Engineer: The target is a dynein axonemal heavy chain 2-like protein from the clam Mercenaria mercenaria, possibly just one domain. The site is mostly helical, combining its N-terminal stretch with a later segment.

Target: MEGSGKPVEHDRRMSIISQASMAVSQLPKGNLQEIKSYAKPPEAVKEVLSAAMLLLGHQESEVNWKMVQKCLAKLGEESLQQRVADMDLEKIPQKNIEKAKAILSKYDEDKIAKVSLAVKAIYVWVDAVTEY

Starting minibinder, 93 residues: SRPPLTEEQRREIRELAERVVELAKTNTAKARKLIEQLEAYLKEDPEFIADGELLRTLFEQGNYTNLRRFLIIMGNQFPKGFAPFVREALAAQ

Structure prediction before any mutation:
Amino acid sequence: MEGSGKPVEHDRRMSIISQASMAVSQLPKGNLQEIKSYAKPPEAVKEVLSAAMLLLGHQESEVNWKMVQKCLAKLGEESLQQRVADMDLEKIPQKNIEKAKAILSKYDEDKIAKVSLAVKAIYVWVDAVTEY
Amino acid sequence: SRPPLTEEQRREIRELAERVVELAKTNTAKARKLIEQLEAYLKEDPEFIADGELLRTLFEQGNYTNLRRFLIIMGNQFPKGFAPFVREALAAQ
């Protein structure tokens, strides 16, 4: 680590993002399966996942619950976990960042955690990336 | 902020991660020495002590899928520190 251990605001932000990314990338498949099983998800779940899709590069017009369910079903290199691990933060369209941030501003991490710890991990990741 | 990684840099980082995982699968003793070097490197910075512990845990559990993801995330986030360190540590094996 070239940072010598002394935090600068930018280096600390990257540490927060890397830890949030690791938390999502390590989500058990069963936790994602549980989210995918909602036919009519709580609005907070739907919106947090929609914000995540925007950060993954999807256009707002593509994003709906069926599309999210298809994303959560994918395995291997197309899995949510792998796509988060492979993400280049500098290539996310700014308009997607702004929309994802606006979505998350309606929700509070503690309330999300009461619905699903897996969704909470995704919330934390979206929050970390949109504040980069 | 910093410039985006080139596709060549991203390809190299994925390759480094795959080489560490392949070493872990084929020569556990050499891999353990490499992982201990990476762990020690991370733990020199208090911000990354937990990351160093995670790296060791993933290796010891044989969780190679998440070990690869860890290395990709850290390499992409710290391309001037962590990624070159992994490259040099692999070369020394």

Analyst: Binder helix 4 lies across target Met14, Ser18, Met22 and Ala85. Every structure and outcome here is a prediction model's reading of the interface, with nothing measured in a lab.

Engineer: Each mutant is compared with the parent sequence, meaning the best design so far. What does R69L do in helix 4?

Analyst: It is predicted to impair binding severely. Binder Arg69 rests against target Ser25, Gln81 and Ala85, and hydrogen-bonds to Gln82 and the Ser25 backbone. Leucine's side chain cannot form those bonds, which may explain why the mutant has no reliable placement.

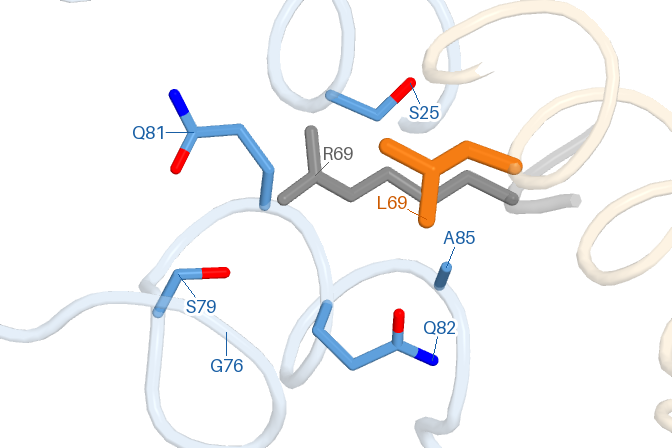
R69L near target Ser25, Gln81, Gln82 and Ala85, with the old side chain gray, the new one orange and target residues blue. Each close-up shows one of several predicted models, with close polar atoms joined by dashes; a bond that most other predictions lack is treated as absent in the text.

Engineer: What about R14H in helix 1 with the loop edit F78I?

Analyst: Together they are predicted to destabilize the complex. Binder His14 hydrogen-bonds to target Asp86, which arginine only grazes. At binder position 78, phenylalanine touches target Met1 and Met14, while isoleucine keeps only Met14. The lost nonpolar contact may outweigh the new bond.

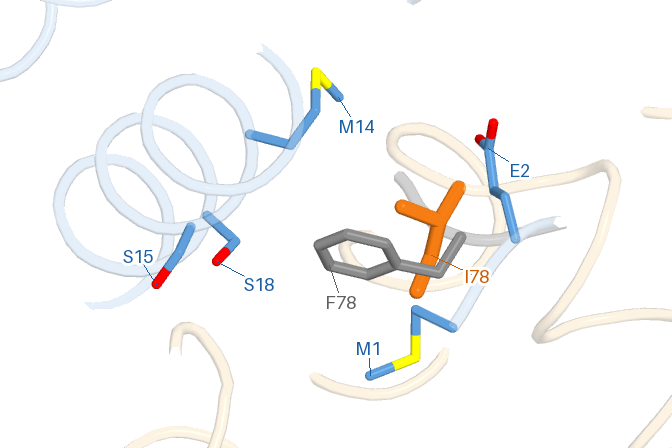
F78I beside target Met1 and Met14.

Engineer: And R10K in helix 1 with F78Y?

Analyst: This pair is predicted to impair binding. Binder Lys10 lacks arginine's hydrogen bond to the target Asp86 backbone and stays near the similarly charged target Lys91. Binder Tyr78 bonds to the backbone of target Met14 and Ser15, but the binder shifts and loses packing against target Met1. Either edit could be responsible.

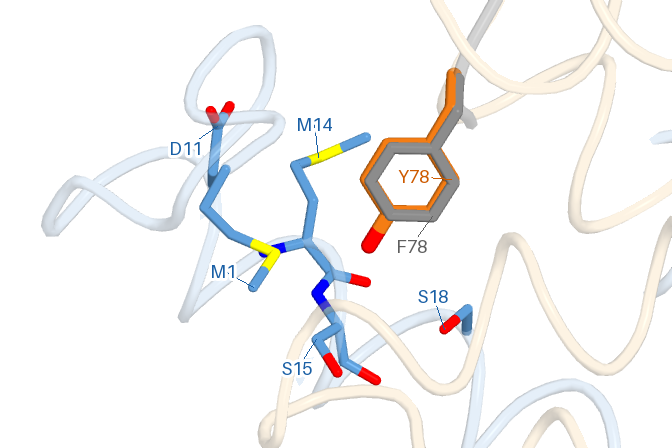
F78Y with target Met1, Met14 and Ser15.

Engineer: How do R69F and Q77L, both in helix 4, fare?

Analyst: They are predicted to destabilize the complex greatly, leaving no dependable pose. Phenylalanine cannot supply binder Arg69's hydrogen bonds, and leucine removes binder Gln77's amide beside target Met14 and Ser18. Losing polarity at position 69 could suffice, judging from R69L.

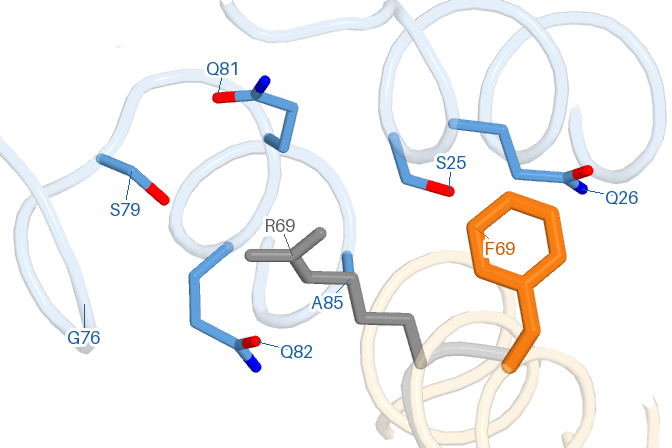
R69F overlaid on the parent pose, near target Ser25, Gln81 and Gln82.

Engineer: What happens with R2Y in the N-terminal loop and I72Y in helix 4?

Analyst: The mutant is predicted to impair binding sharply and cannot be placed with confidence. Binder Arg2 only brushes target Met14, Glu90 and Tyr132, as binder Ile72 does target Gln82, Ala85 and Asp86. Tyrosine might crowd either spot, but such faint contacts don't explain the result.

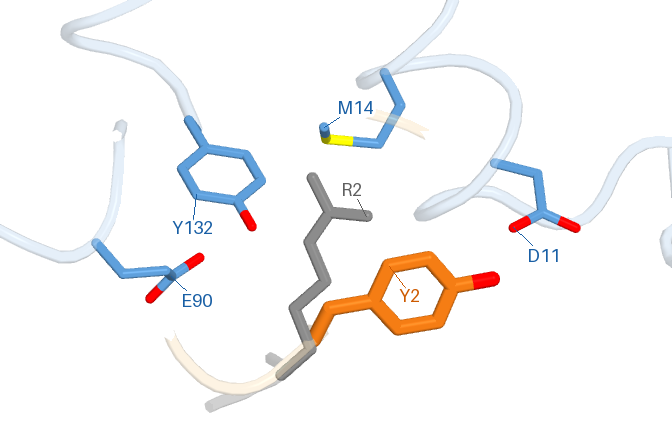
R2Y overlaid on the parent pose, near target Met14, Glu90 and Tyr132.

Engineer: And the loop edit D45H with Q77F?

Analyst: These are predicted to destabilize the complex badly. In the parent sequence, Asp45 skims target Met1 and Gln77 lies against target Met14 and Ser18. A rigid ring may fit poorly there, though with paired edits and no trustworthy pose, that is conjecture.

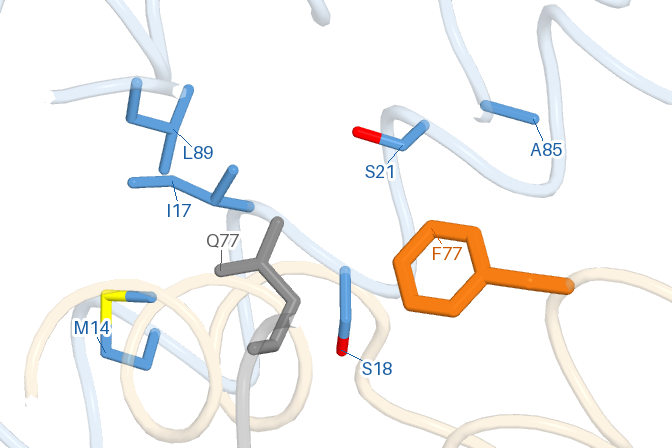
Q77F overlaid on the parent pose, among target Met14, Ile17 and Ser18.

Engineer: What about R2I with Y41Q in helix 2?

Analyst: That combination is predicted to impair binding heavily, and its placement is uncertain. Binder Tyr41 leans on target Met1 and bonds to its backbone. Glutamine gives up the aromatic surface, while R2I removes a positive charge near target Glu90. Either loss might matter.

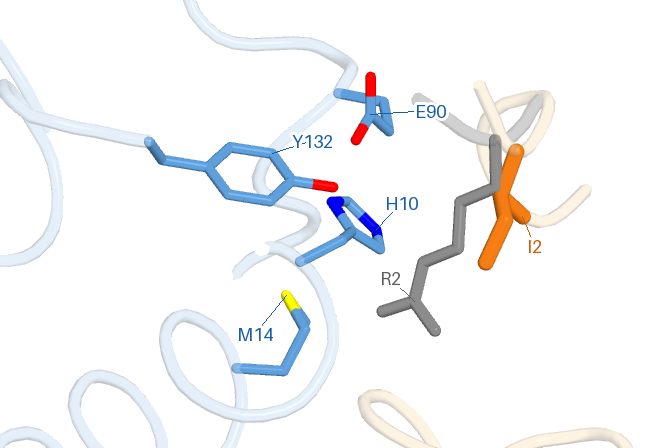
R2I overlaid on the parent pose, near target Met14, Glu90 and Tyr132.

Engineer: What does F78I do alone?

Analyst: It is predicted to impair binding. Binder Ile78 holds no lasting target contact, whereas phenylalanine reaches target Met1 and Met14. New contacts elsewhere, with target Ala85, Asp86 and Met87, don't compensate. Methionine packs well against aromatic rings, so the smaller, branched isoleucine probably fits less well.

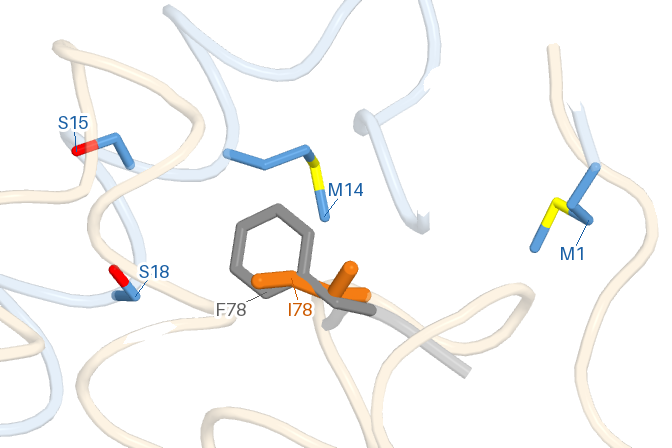
F78I near target Met1, Met14, Ser15 and Ser18.

Engineer: How about N66D and F70I in helix 4?

Analyst: They are predicted to destabilize the complex. Binder position 66 still touches target Gln26, and position 70 still touches target Met22, but binder Phe48 and Phe78 let go of target Met1. The added charge or the smaller surface against Met22 may be the cost.

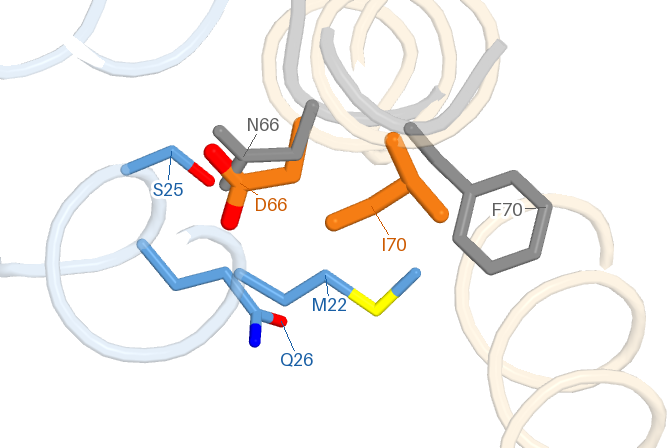
N66D and F70I beside target Met22, Ser25 and Gln26.

Engineer: What comes of R69H with I72L?

Analyst: This mutant is predicted to improve binding greatly and becomes the parent sequence. Binder His69 keeps arginine's packing and its hydrogen bonds to target Ser25 and Gln82, bonds unavailable to leucine or phenylalanine. Binder Leu72 settles against target Ala85, which isoleucine scarcely reaches. Binder Arg10 also gains a salt bridge to target Asp86, and binder Asn76 bonds to the target Ala85 backbone. The pair may seat the helix more snugly, but neither edit can be credited alone.

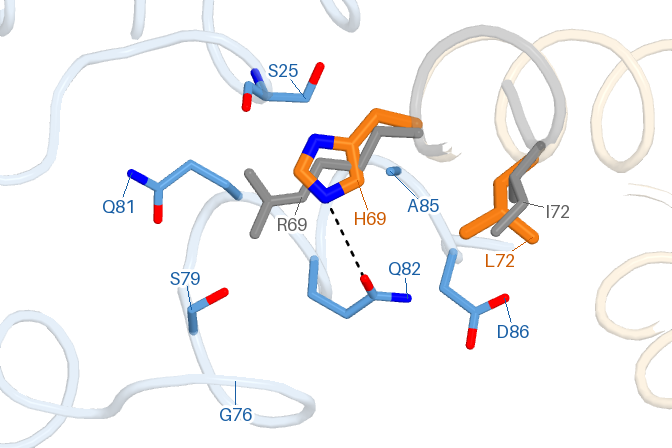
R69H and I72L with target Ser25, Gln82, Ala85 and Asp86.

Engineer: And P79Y, in the loop after helix 4?

Analyst: It is predicted to leave binding about unchanged and is not kept. Neither proline nor tyrosine makes a persistent target contact here, which may explain the tolerance. Binder Tyr41 moves from target Met1 to Pro7 and Val8 without evident benefit.

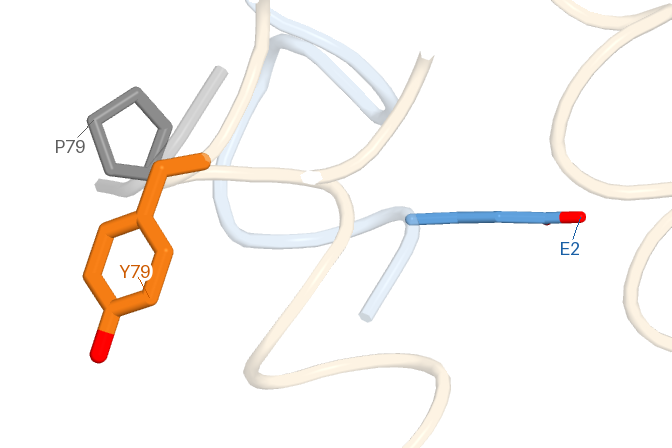
P79Y with target Glu2.

Engineer: What about A50S in helix 3 with F70D?

Analyst: They are predicted to destabilize the complex severely. Binder position 50 hardly meets target Gln19 either way. Binder Asp70 still touches target Met22 and adds a hydrogen bond to target Gln26, but the binder moves and loses contacts with target Met1. Replacing a ring with a charge against nonpolar Met22 is the likelier cause.

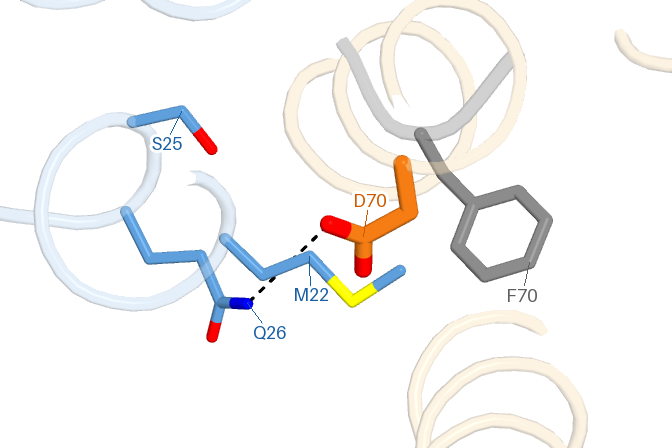
F70D beside target Met22 and Gln26.

Engineer: How does F78Q fare?

Analyst: It is predicted to impair binding drastically, with no credible pose. A polar amide replaces the binder's ring against target Met1 and Met14. Together with F78I, this suggests that both size and nonpolar character matter there.

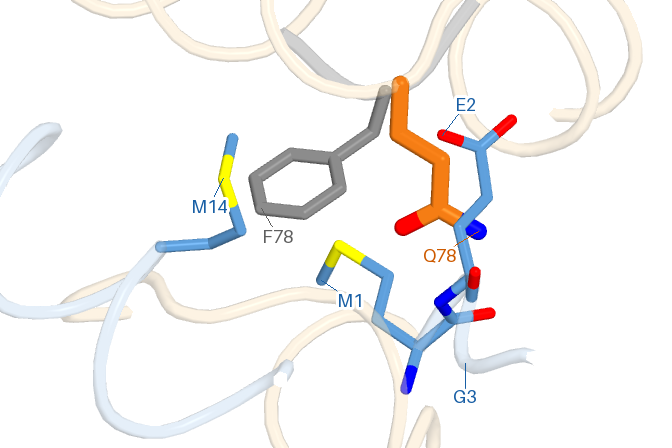
F78Q overlaid on the parent pose, near target Met1 and Met14.

Engineer: What does Q77N do?

Analyst: It is predicted to stabilize the complex, so it joins R69H and I72L in the parent sequence. Binder Asn77 stays against target Met14 and hydrogen-bonds to target Ser18, which glutamine merely touches. Being one carbon shorter probably lines the amide up with the serine hydroxyl. The binder also shifts, and its Tyr41 trades target Met1 for Pro7 and Val8.

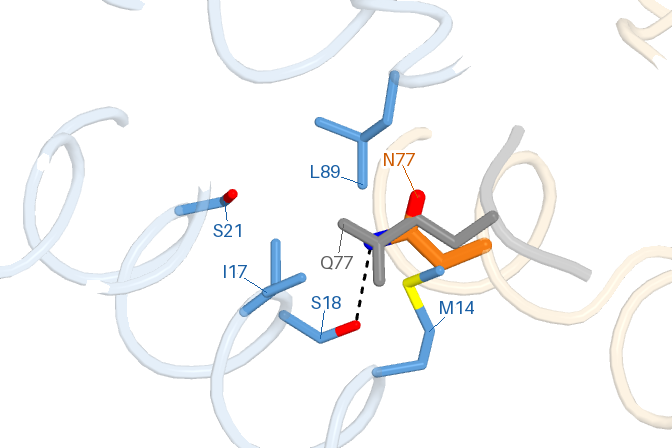
Q77N beside target Met14 and Ser18.

Engineer: And L54Y in helix 3 with N77L?

Analyst: Those edits are predicted to impair binding greatly. Binder Tyr54 meets target Met22 and bonds to Gln26, both of which leucine only grazes. Binder Leu77 nestles among target Met14, Ile17, Ser18 and Leu89 but forfeits the Ser18 hydrogen bond. The pose changes, and binder Tyr41 leaves target Pro7 and Val8. The extra packing apparently cannot offset these losses.

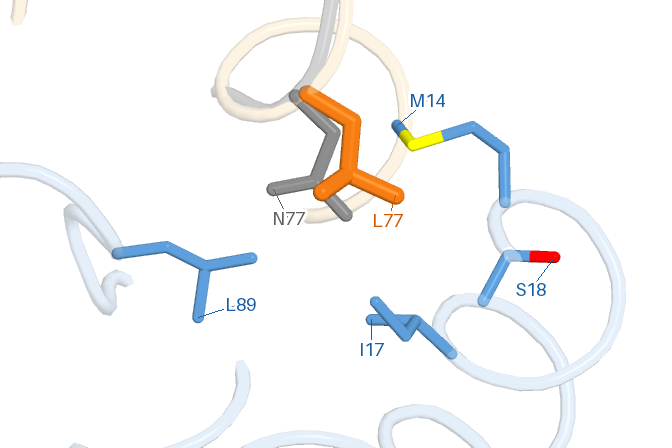
N77L among target Met14, Ile17, Ser18 and Leu89, with the old binder overlaid on the new pose.

Engineer: What about N66F?

Analyst: It is predicted to destabilize the complex sharply, and no reliable arrangement emerges. Binder Asn66 lies against target Gln26. A large nonpolar ring probably suits that polar neighbour less well than a compact amide does.

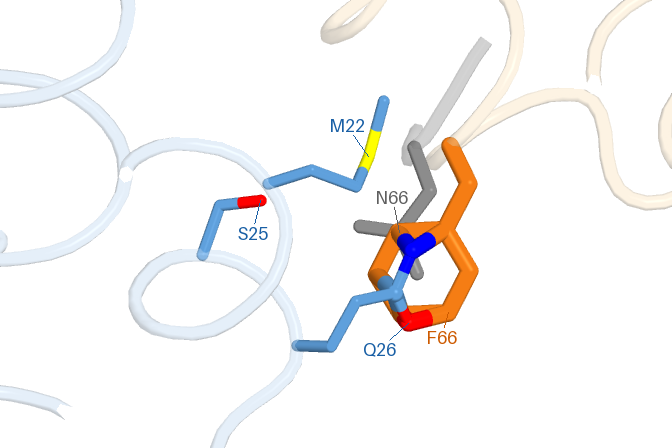
N66F near target Met22, Ser25 and Gln26.

Engineer: How about L5H in the N-terminal loop with L54N?

Analyst: The pair is predicted to improve binding, and both edits are kept. Binder His5 retains the backbone hydrogen bond to target Asp88 and now also packs against it, plausibly suiting an acidic neighbour better than leucine. Binder Asn54 only skims target Met22 and drops leucine's faint contact with Gln26. As the binder shifts, its Asp45 and Glu47 meet target Asp11, despite their like charges, and its Tyr41 leaves target Pro7 and Val8. These contacts only partly explain the gain, and neither edit is isolated.

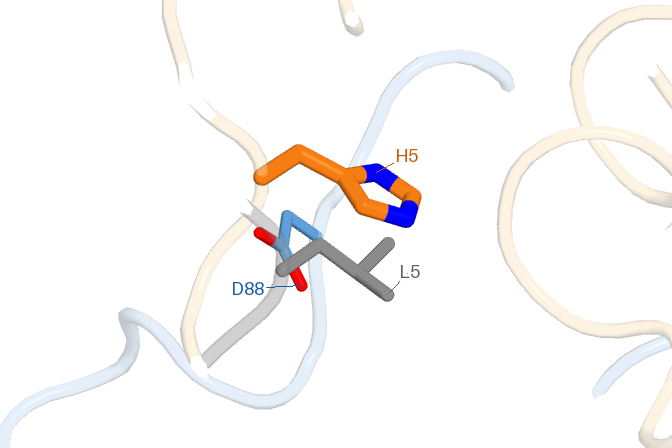
L5H beside target Asp88.

Engineer: And E47R with F48N, in the loop before helix 3?

Analyst: They are predicted to impair binding severely. Binder Glu47 forms a salt bridge with target Arg12, whereas arginine pairs with target Asp11 and bonds to the Pro7 backbone. Binder Asn48 hydrogen-bonds to target Ser15 but lacks phenylalanine's packing against Met14. Since one salt bridge replaces another, the lost ring may matter more, though both edits could contribute.

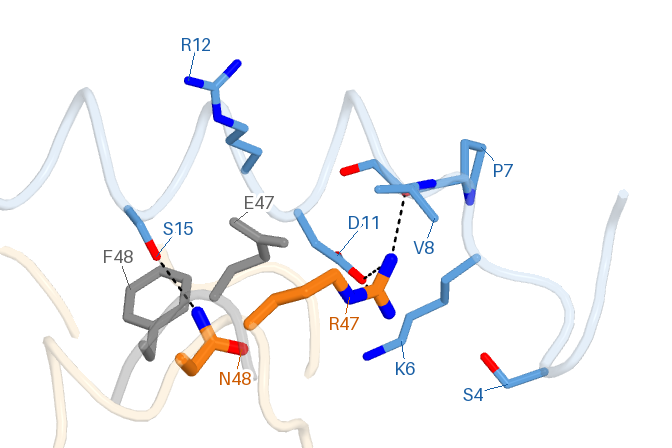
E47R and F48N near target Pro7, Asp11, Arg12 and Ser15.

Engineer: Which design is best overall?

Analyst: The one carrying L5H, L54N, R69H, I72L and Q77N, which together are predicted to improve binding greatly over the start, with a confidently modelled interface.

Its sequence: SRPPHTEEQRREIRELAERVVELAKTNTAKARKLIEQLEAYLKEDPEFIADGENLRTLFEQGNYTNLRHFLLIMGNNFPKGFAPFVREALAAQ

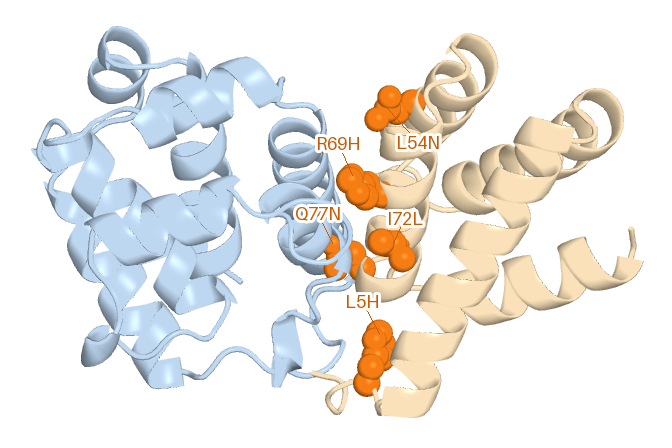
The whole final complex, with the target pale blue, the binder pale orange and side chains that differ from the start as orange spheres.

Engineer: So what does this target want from a binder?

Analyst: The predictions favor a helix 4 that mixes nonpolar packing with compact polar groups. Binder Phe70 and Ile73 cover target Met22, and binder Leu72 and Ile73 cover target Ala85. Around them, binder Asn66 and His69 hydrogen-bond to target Ser25, and binder Asn77 to target Ser18.

At the edges, the favored design matches charges: binder Arg10 and Arg14 with target Asp86, binder Arg2 with target Asp88, where binder His5 also rests, and binder Glu47 with target Arg12. It keeps binder Phe48 against target Met14. Phenylalanine is also favored at binder position 78, although it is not among the final pose's main contacts.

The predictions argue most directly against leucine at binder position 69, phenylalanine at 66, and isoleucine or glutamine at 78. Paired edits also caution against large nonpolar residues at 77 and against giving up the rings at 48 and 70. An added contact is worth judging by what the rest of the interface loses in exchange.